The target is a LexA repressor DNA-binding domain-containing protein from Lederbergia galactosidilytica.

Target sequence: MNRSNQGAFKTRNLSWRQKEIILAIKEYVEDNGYPPSYRELTNLVGLKSVSTLAGHLDRLKAKGYVSFMPGLPRTLSLNKEINVE

Starting minibinder sequence: PPSPLEIIRRKRAQLERLKQRIVAEGEERIAQLRERGASEEEIARIEAQANRQLNIVENLIDILLELEDEVQQ

This is the structural model for those sequences.
Amino acid sequence: MNRSNQGAFKTRNLSWRQKEIILAIKEYVEDNGYPPSYRELTNLVGLKSVSTLAGHLDRLKAKGYVSFMPGLPRTLSLNKEINVE
Amino acid sequence: PPSPLEIIRRKRAQLERLKQRIVAEGEERIAQLRERGASEEEIARIEAQANRQLNIVENLIDILLELEDEVQQ
């Protein structure tokens, strides 16, 4: 625990679901000018539960792909240095 | 007997703790190598090994999240 949220041992592997989540955020912001809510994002990626989406977002944040303020709507953003392709 | 959902959540918690152990052990190993004056290449090899283990654990956690979504209704 010395450099980042995993010290020097940061993994950047994404599941297929997490790639979908990142792309859905990009597209929603492009279309609307603001980020989606958690419920909207859950529906966009075809998950059944907002808690599952929140779990994926927590993991994406730990991997350095997204930022958000817990409990605040529409604060989700993609980190600019991240390529999912 | 615990529910399928509870079993999955317990396994995810176990994997999160495993991640913490892998990081702590890797950091300890690297600190020892630096005290001995090991090269950056040797340190990078240890980091790469730990990161491969972390990637495996991360993939398992992601699979468990998908399964959790399927069992919730």

Every structure and every change in binding described here is a computed prediction, not a measurement.

## Mutant 1: Asp69 to His

Asp69, on the binder's second helix, packs against target Leu47, Lys48 and Thr52 and hydrogen-bonds to Thr52 and the backbone of Lys48 and Ser49. The sequence containing His69 is predicted to bind more loosely, so the starting sequence remains the working design. No reliable pose emerges. A carboxylate suits a cluster of hydrogen-bond donors, and an imidazole ring is probably a poor stand-in.

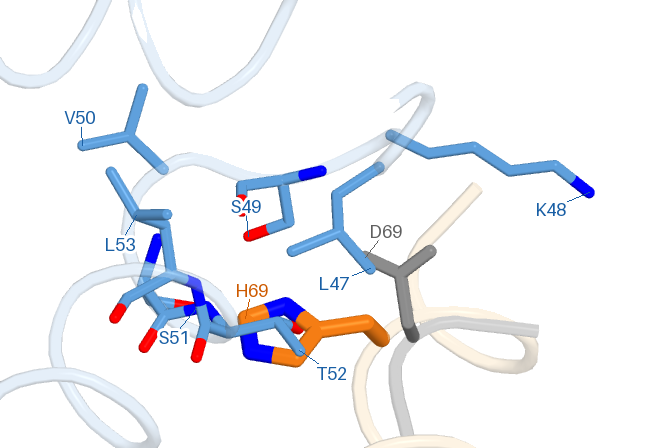
Asp69 to His, overlaid on the earlier pose near target Lys48, Ser49 and Thr52, with the old side chain gray, the new one orange and target residues blue. In every panel, a dashed line is a polar contact in that particular model; the description keeps to bonds found in a majority of the models.

## Mutant 2: Asp69 to Glu

This substitution keeps the charge facing the target's Leu47–Ser49 loop and Thr52 but adds a methylene. With Glu69, the binder is expected to bind less tightly, and Asp stays. The pose is again uncertain. Charge alone seems insufficient, perhaps because backbone hydrogen bonds demand a precise reach.

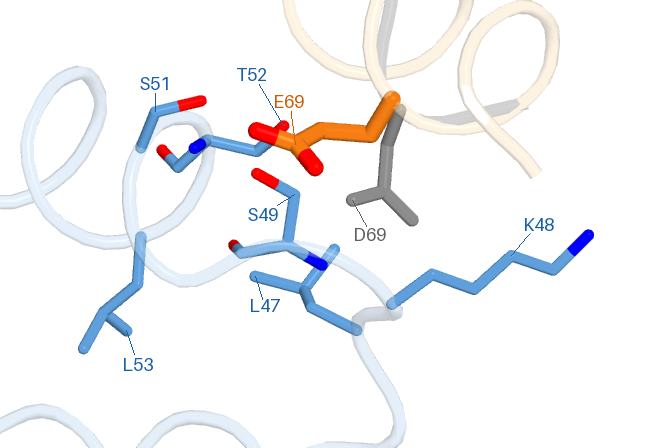
Asp69 to Glu, overlaid on the earlier pose near target Lys48, Ser49 and Thr52.

## Mutant 3: Glu27 to Phe

Glu27, on the binder's first helix, rests against Phe9 in a target loop. For the Phe27 mutant, predicted affinity stays about level, and the working design is unchanged. The new ring also touches Phe9, apparently offering little beyond what the glutamate's carbons already provide.

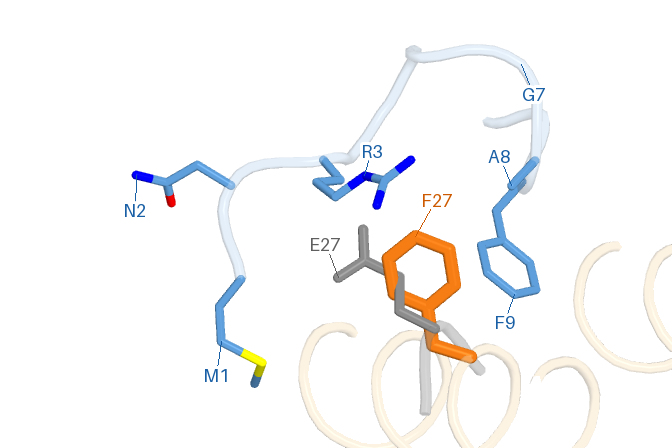
Glu27 to Phe, near target Arg3, Ala8 and Phe9.

## Mutant 4: Val23 to Phe

One turn earlier, binder Val23 also packs against target Phe9. The computed verdict on Phe23 is an impaired binder, and Val stays. The complex cannot be modelled with confidence, but a larger side chain may crowd the space that the target's ring occupies.

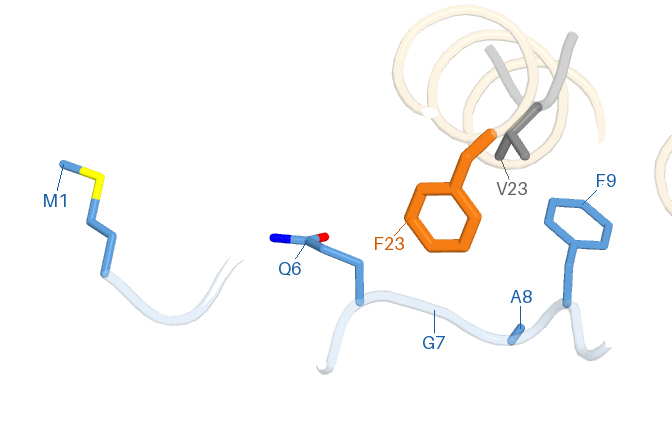
Val23 to Phe, near target Gln6, Ala8 and Phe9.

## Mutant 5: Glu58 to Phe

Glu58, midway along the binder's second helix, forms a salt bridge with Arg59 on a target helix. With Phe here, predicted affinity is greatly diminished, and the mutant is dropped. There is no dependable pose to inspect. Removing the arginine's charge partner while adding a bulky ring is the likely cost.

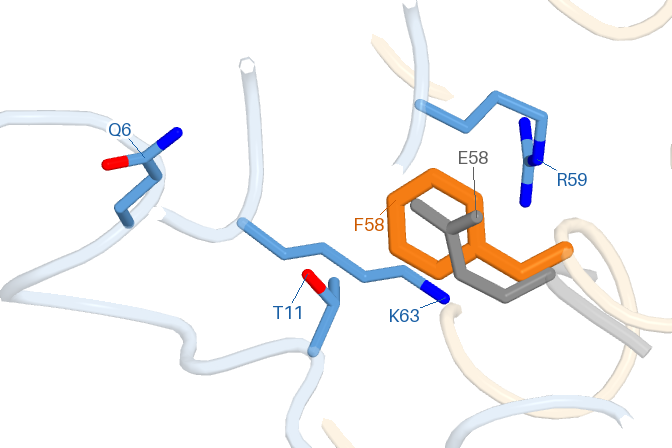
Glu58 to Phe, near target Thr11, Arg59 and Lys63.

## Mutant 6: Ala50 to Trp

Binder Ala50 meets target Phe9 from the second helix. Relative to the working design, the Trp50 mutant is predicted to bind worse, so Ala remains. Its placement on the target is uncertain. Where a methyl group already reaches Phe9, an indole may simply not fit.

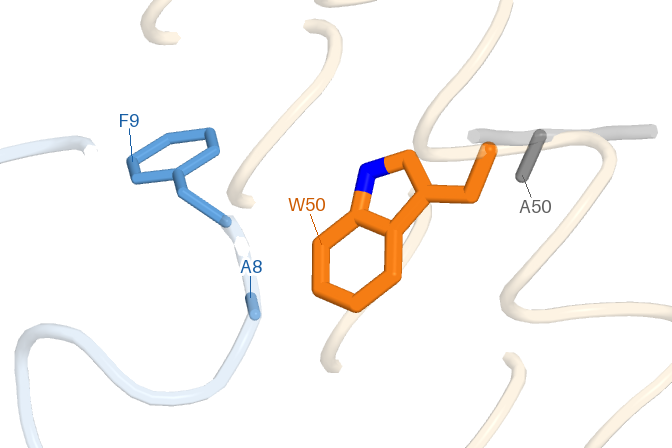
Ala50 to Trp, beside target Ala8 and Phe9.

## Mutant 7: Glu66 to Lys

Glu66, late in the binder's second helix, makes a salt bridge with target Arg17. The sequence containing Lys66 binds far more loosely in the prediction and is set aside. No trustworthy pose results, but reversing the charge would be expected to turn attraction to Arg17 into repulsion.

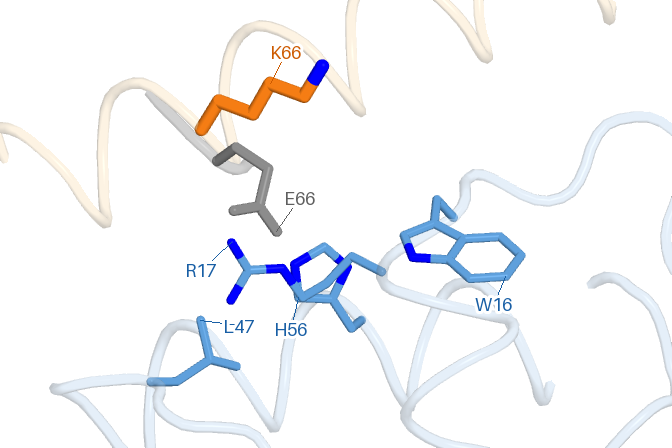
Glu66 to Lys, near target Trp16, Arg17 and His56.

## Mutant 8: Asn51 to Gln

Asn51, on the binder's second helix, lies against target Phe9. With Gln51, the binder is predicted to bind more tightly, and this mutant becomes the working design. The glutamine packs against target Lys10 and hydrogen-bonds to its backbone. The extra methylene probably lets the same amide group reach farther along the loop.

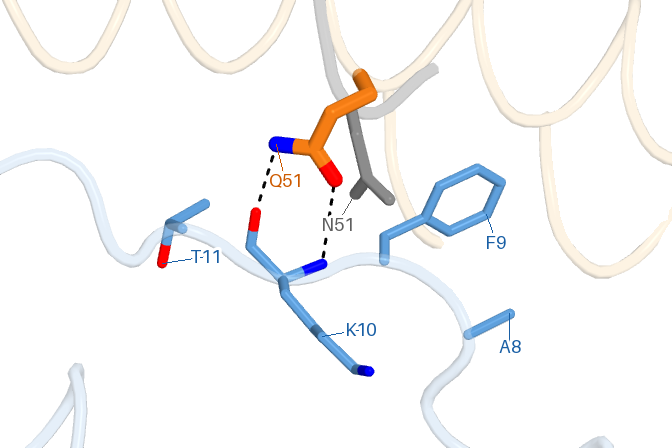
Asn51 to Gln, beside target Phe9, Lys10 and Thr11.

## Mutant 9: Gly26 to Tyr

Gly26, in the binder's first helix, only grazes target Phe9. For the Tyr26 mutant, computed affinity falls, and Gly is kept. The tyrosine does pack against Phe9, so the contacts do not explain the loss. An added contact need not mean a better design.

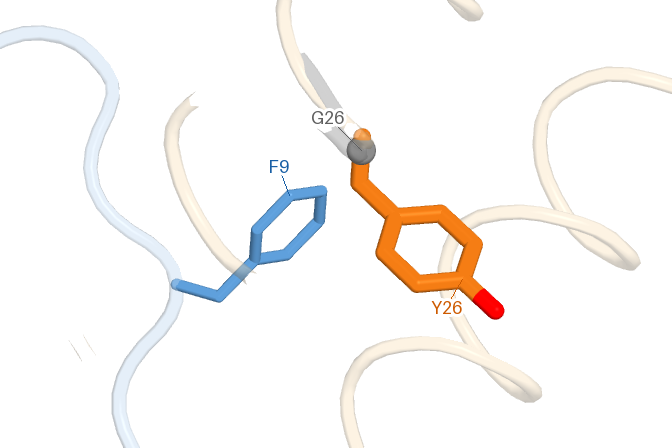
Gly26 to Tyr, beside target Phe9.

## Mutant 10: Gln72 to Lys

Gln72, in the binder's C-terminal tail, hydrogen-bonds to target Ser49 and Thr52 in the working design. The predicted verdict on Lys72 is a severely impaired binder, so Gln stays. The pose is unreliable. Unlike an amide, lysine cannot accept hydrogen bonds, and its positive charge may be unwelcome near target Lys48.

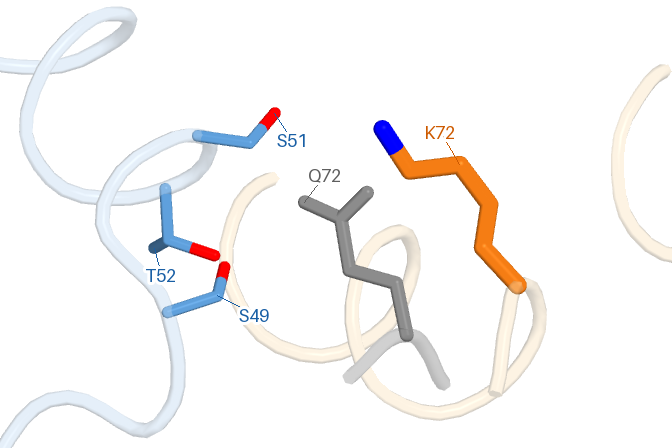
Gln72 to Lys, near target Ser49, Ser51 and Thr52.

## Mutant 11: Ile61 to Val

Ile61, on the binder's second helix, packs against target Arg59. With Val61, predicted affinity is diminished, and Ile is retained. Valine still touches Arg59, but being a carbon smaller it probably covers less of the arginine's long side chain.

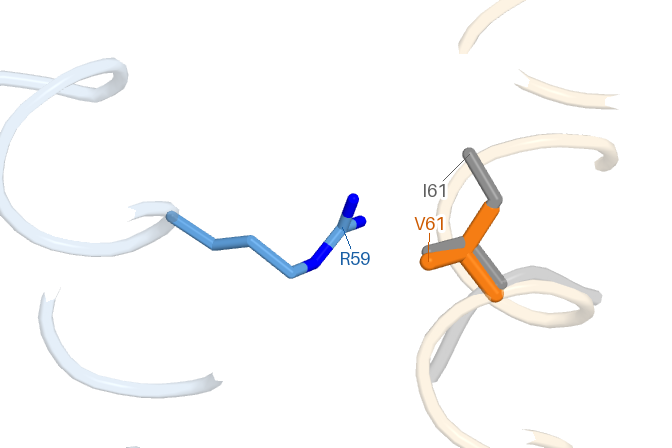
Ile61 to Val, beside target Arg59.

## Mutant 12: Glu66 to Ile

In the working design, binder Glu66 packs and pairs with target Arg17 and hydrogen-bonds to target His56. The Ile66 mutant is expected to bind worse and is not carried forward.

Isoleucine packs against target Trp16 instead, and other contacts shift. Binder Asp69 takes up a salt bridge with Arg17 but stops packing against target Lys48, while binder Glu16 loses its salt bridge to target Arg59. Together with the Lys66 result, this suggests that the position needs its negative charge.

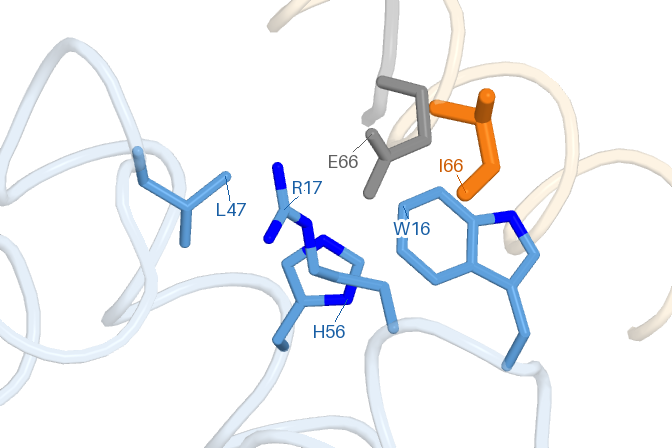
Glu66 to Ile, near target Trp16, Arg17 and His56.

## Mutant 13: Leu54 to Val

Leu54, on the binder's second helix, is another neighbour of target Phe9. The sequence containing Val54 is predicted to bind about as tightly, and the working design keeps Leu. Valine hardly reaches the ring, but binder Gln51 now packs against it. New hydrogen bonds, from binder Glu27 to the target's Ala8 backbone and from binder Asn55 to target Thr11, may also compensate.

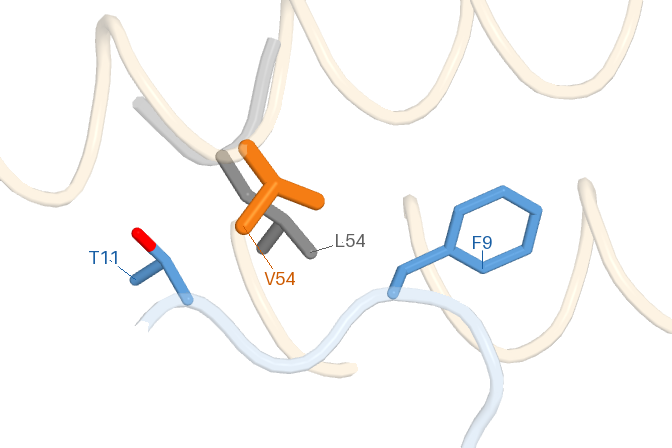
Leu54 to Val, near target Phe9 and Thr11.

## Mutant 14: Glu58 to Asp

Binder Glu58 now forms salt bridges with target Arg59 and Lys63, makes a backbone hydrogen bond with Arg59 and packs against target Thr11. With Asp58, the binder is expected to bind more tightly, and the substitution joins Gln51 in the working design.

The contacts are the same, so they do not explain the gain. Possibly the shorter side chain, which keeps the charge that Phe58 lacks, gives up less flexibility on binding.

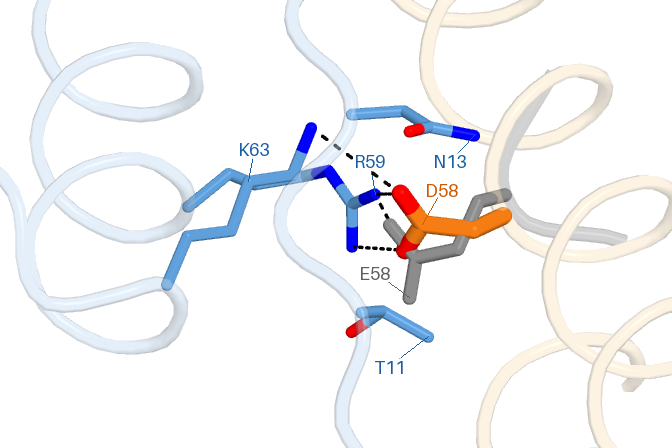
Glu58 to Asp, near target Thr11, Arg59 and Lys63.

## Mutant 15: Asp69 to Leu

Binder Asp69 still hydrogen-bonds to target Thr52 and the Lys48–Ser49 backbone. For the Leu69 mutant, predicted affinity falls steeply, and Asp stays. No credible pose is found. Leucine branches much like aspartate but cannot accept hydrogen bonds. With the His and Glu results, this suggests that both length and chemistry matter here.

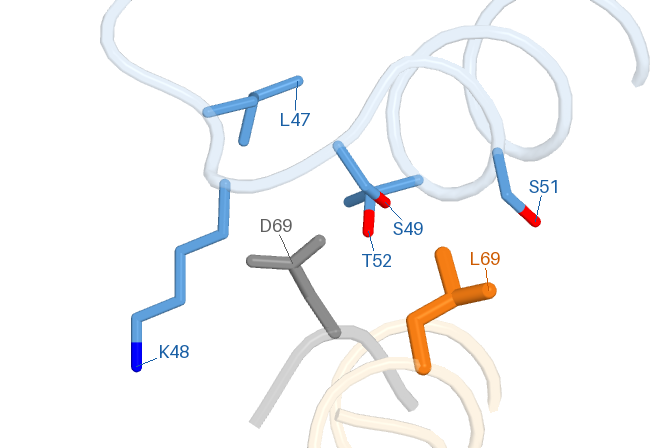
Asp69 to Leu, near target Lys48, Ser49 and Thr52.

## Mutant 16: Gln51 to Asp

Binder Gln51 hydrogen-bonds to the backbone of target Lys10. The computed verdict on Asp51 is an impaired binder, so Gln remains. Aspartate only brushes target Ala8 and Lys10, and the hydrogen bond is gone. Like the original Asn, it is probably too short, and it also lacks an amide donor.

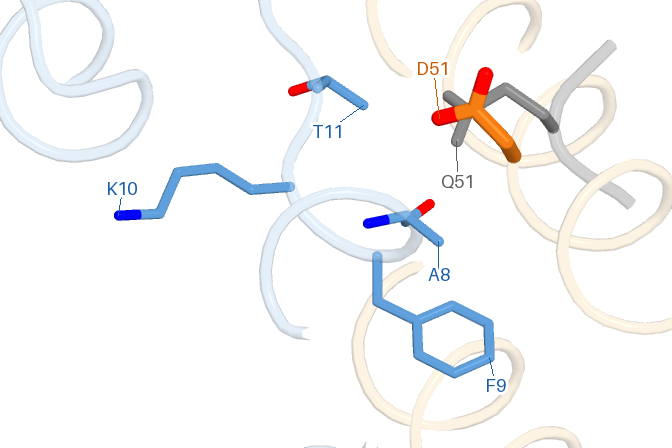
Gln51 to Asp, near target Ala8, Phe9 and Lys10.

## Mutant 17: Lys19 to Asp

Lys19, on the binder's first helix, holds a positive charge close to target Arg59. With Asp19, predicted affinity improves, and this mutant becomes the working design.

Aspartate forms salt bridges with Arg59 and target Arg12, so replacing repulsion with attraction is the likely reason. Arg12 also pairs with binder Asp58 and packs against binder Leu54, while binder Asn55 hydrogen-bonds to target Asn13. These gains seem to outweigh the contacts that binder Glu16, Ile30 and Gln51 lose with target Arg59, Phe9 and the Lys10 backbone, respectively.

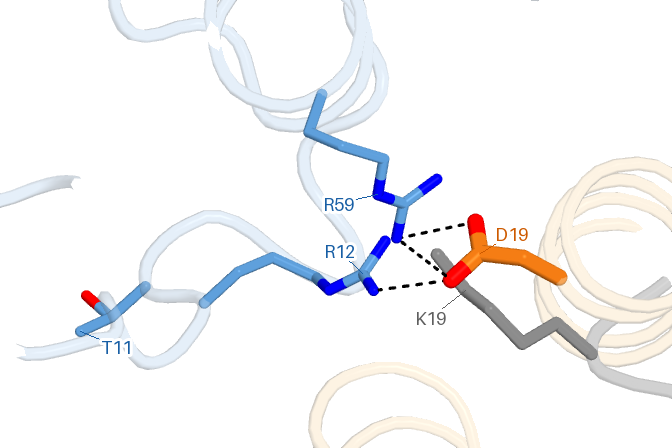
Lys19 to Asp, near target Arg12 and Arg59.

## Mutant 18: Asp62 to Met

Asp62, on the binder's second helix, packs against target Ser15 and hydrogen-bonds to target Gln18. Relative to the working design, the Met62 mutant is predicted to bind worse, and Asp is kept. Methionine touches both residues but loses the hydrogen bond, which packing apparently cannot replace on this polar patch.

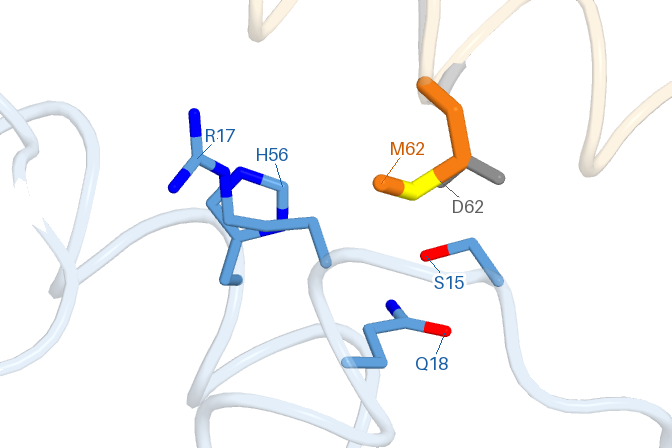
Asp62 to Met, near target Ser15, Arg17 and Gln18.

## What this target wants

The best design carries Lys19 to Asp, Asn51 to Gln and Glu58 to Asp. It has a confidently modelled interface and is predicted to bind far better than the starting sequence.

Final sequence: PPSPLEIIRRKRAQLERLDQRIVAEGEERIAQLRERGASEEEIARIEAQAQRQLNIVDNLIDILLELEDEVQQ

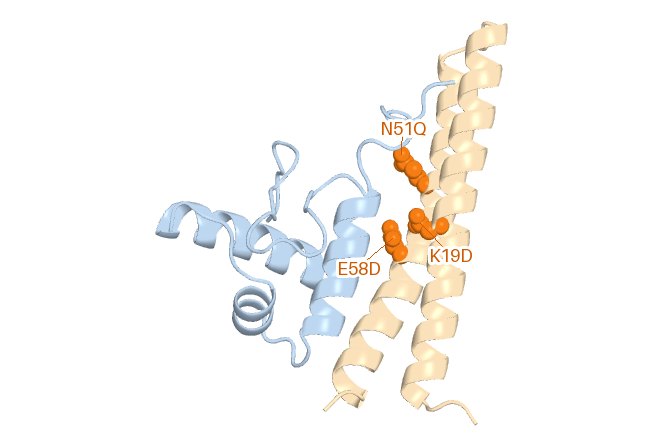
The final complex, with the target pale blue, the binder pale orange and the side chains that differ from the start as orange spheres.

The predictions chiefly favor well-placed negative charge. Binder Asp19 and Asp58 share target Arg12 and Arg59, Asp58 also reaches Lys63, and Glu66 pairs with Arg17. Binder Ile61 supports this region by packing against Arg59 and fares better than the smaller Val.

They also favor precise polar contacts: binder Asp69 at the target's Lys48–Ser49 backbone and Thr52, Gln72 at Ser49, and Asp62 at Gln18.

Around target Phe9, they favor compact side chains at binder positions 23, 26 and 50 and Gln at 51, while position 27 tolerates Phe and position 54 tolerates Val. The changes they count against are large aromatics at 23, 26 or 50, lysine at 19, 66 or 72, and hydrophobic replacements for the acids at 58, 62, 66 and 69.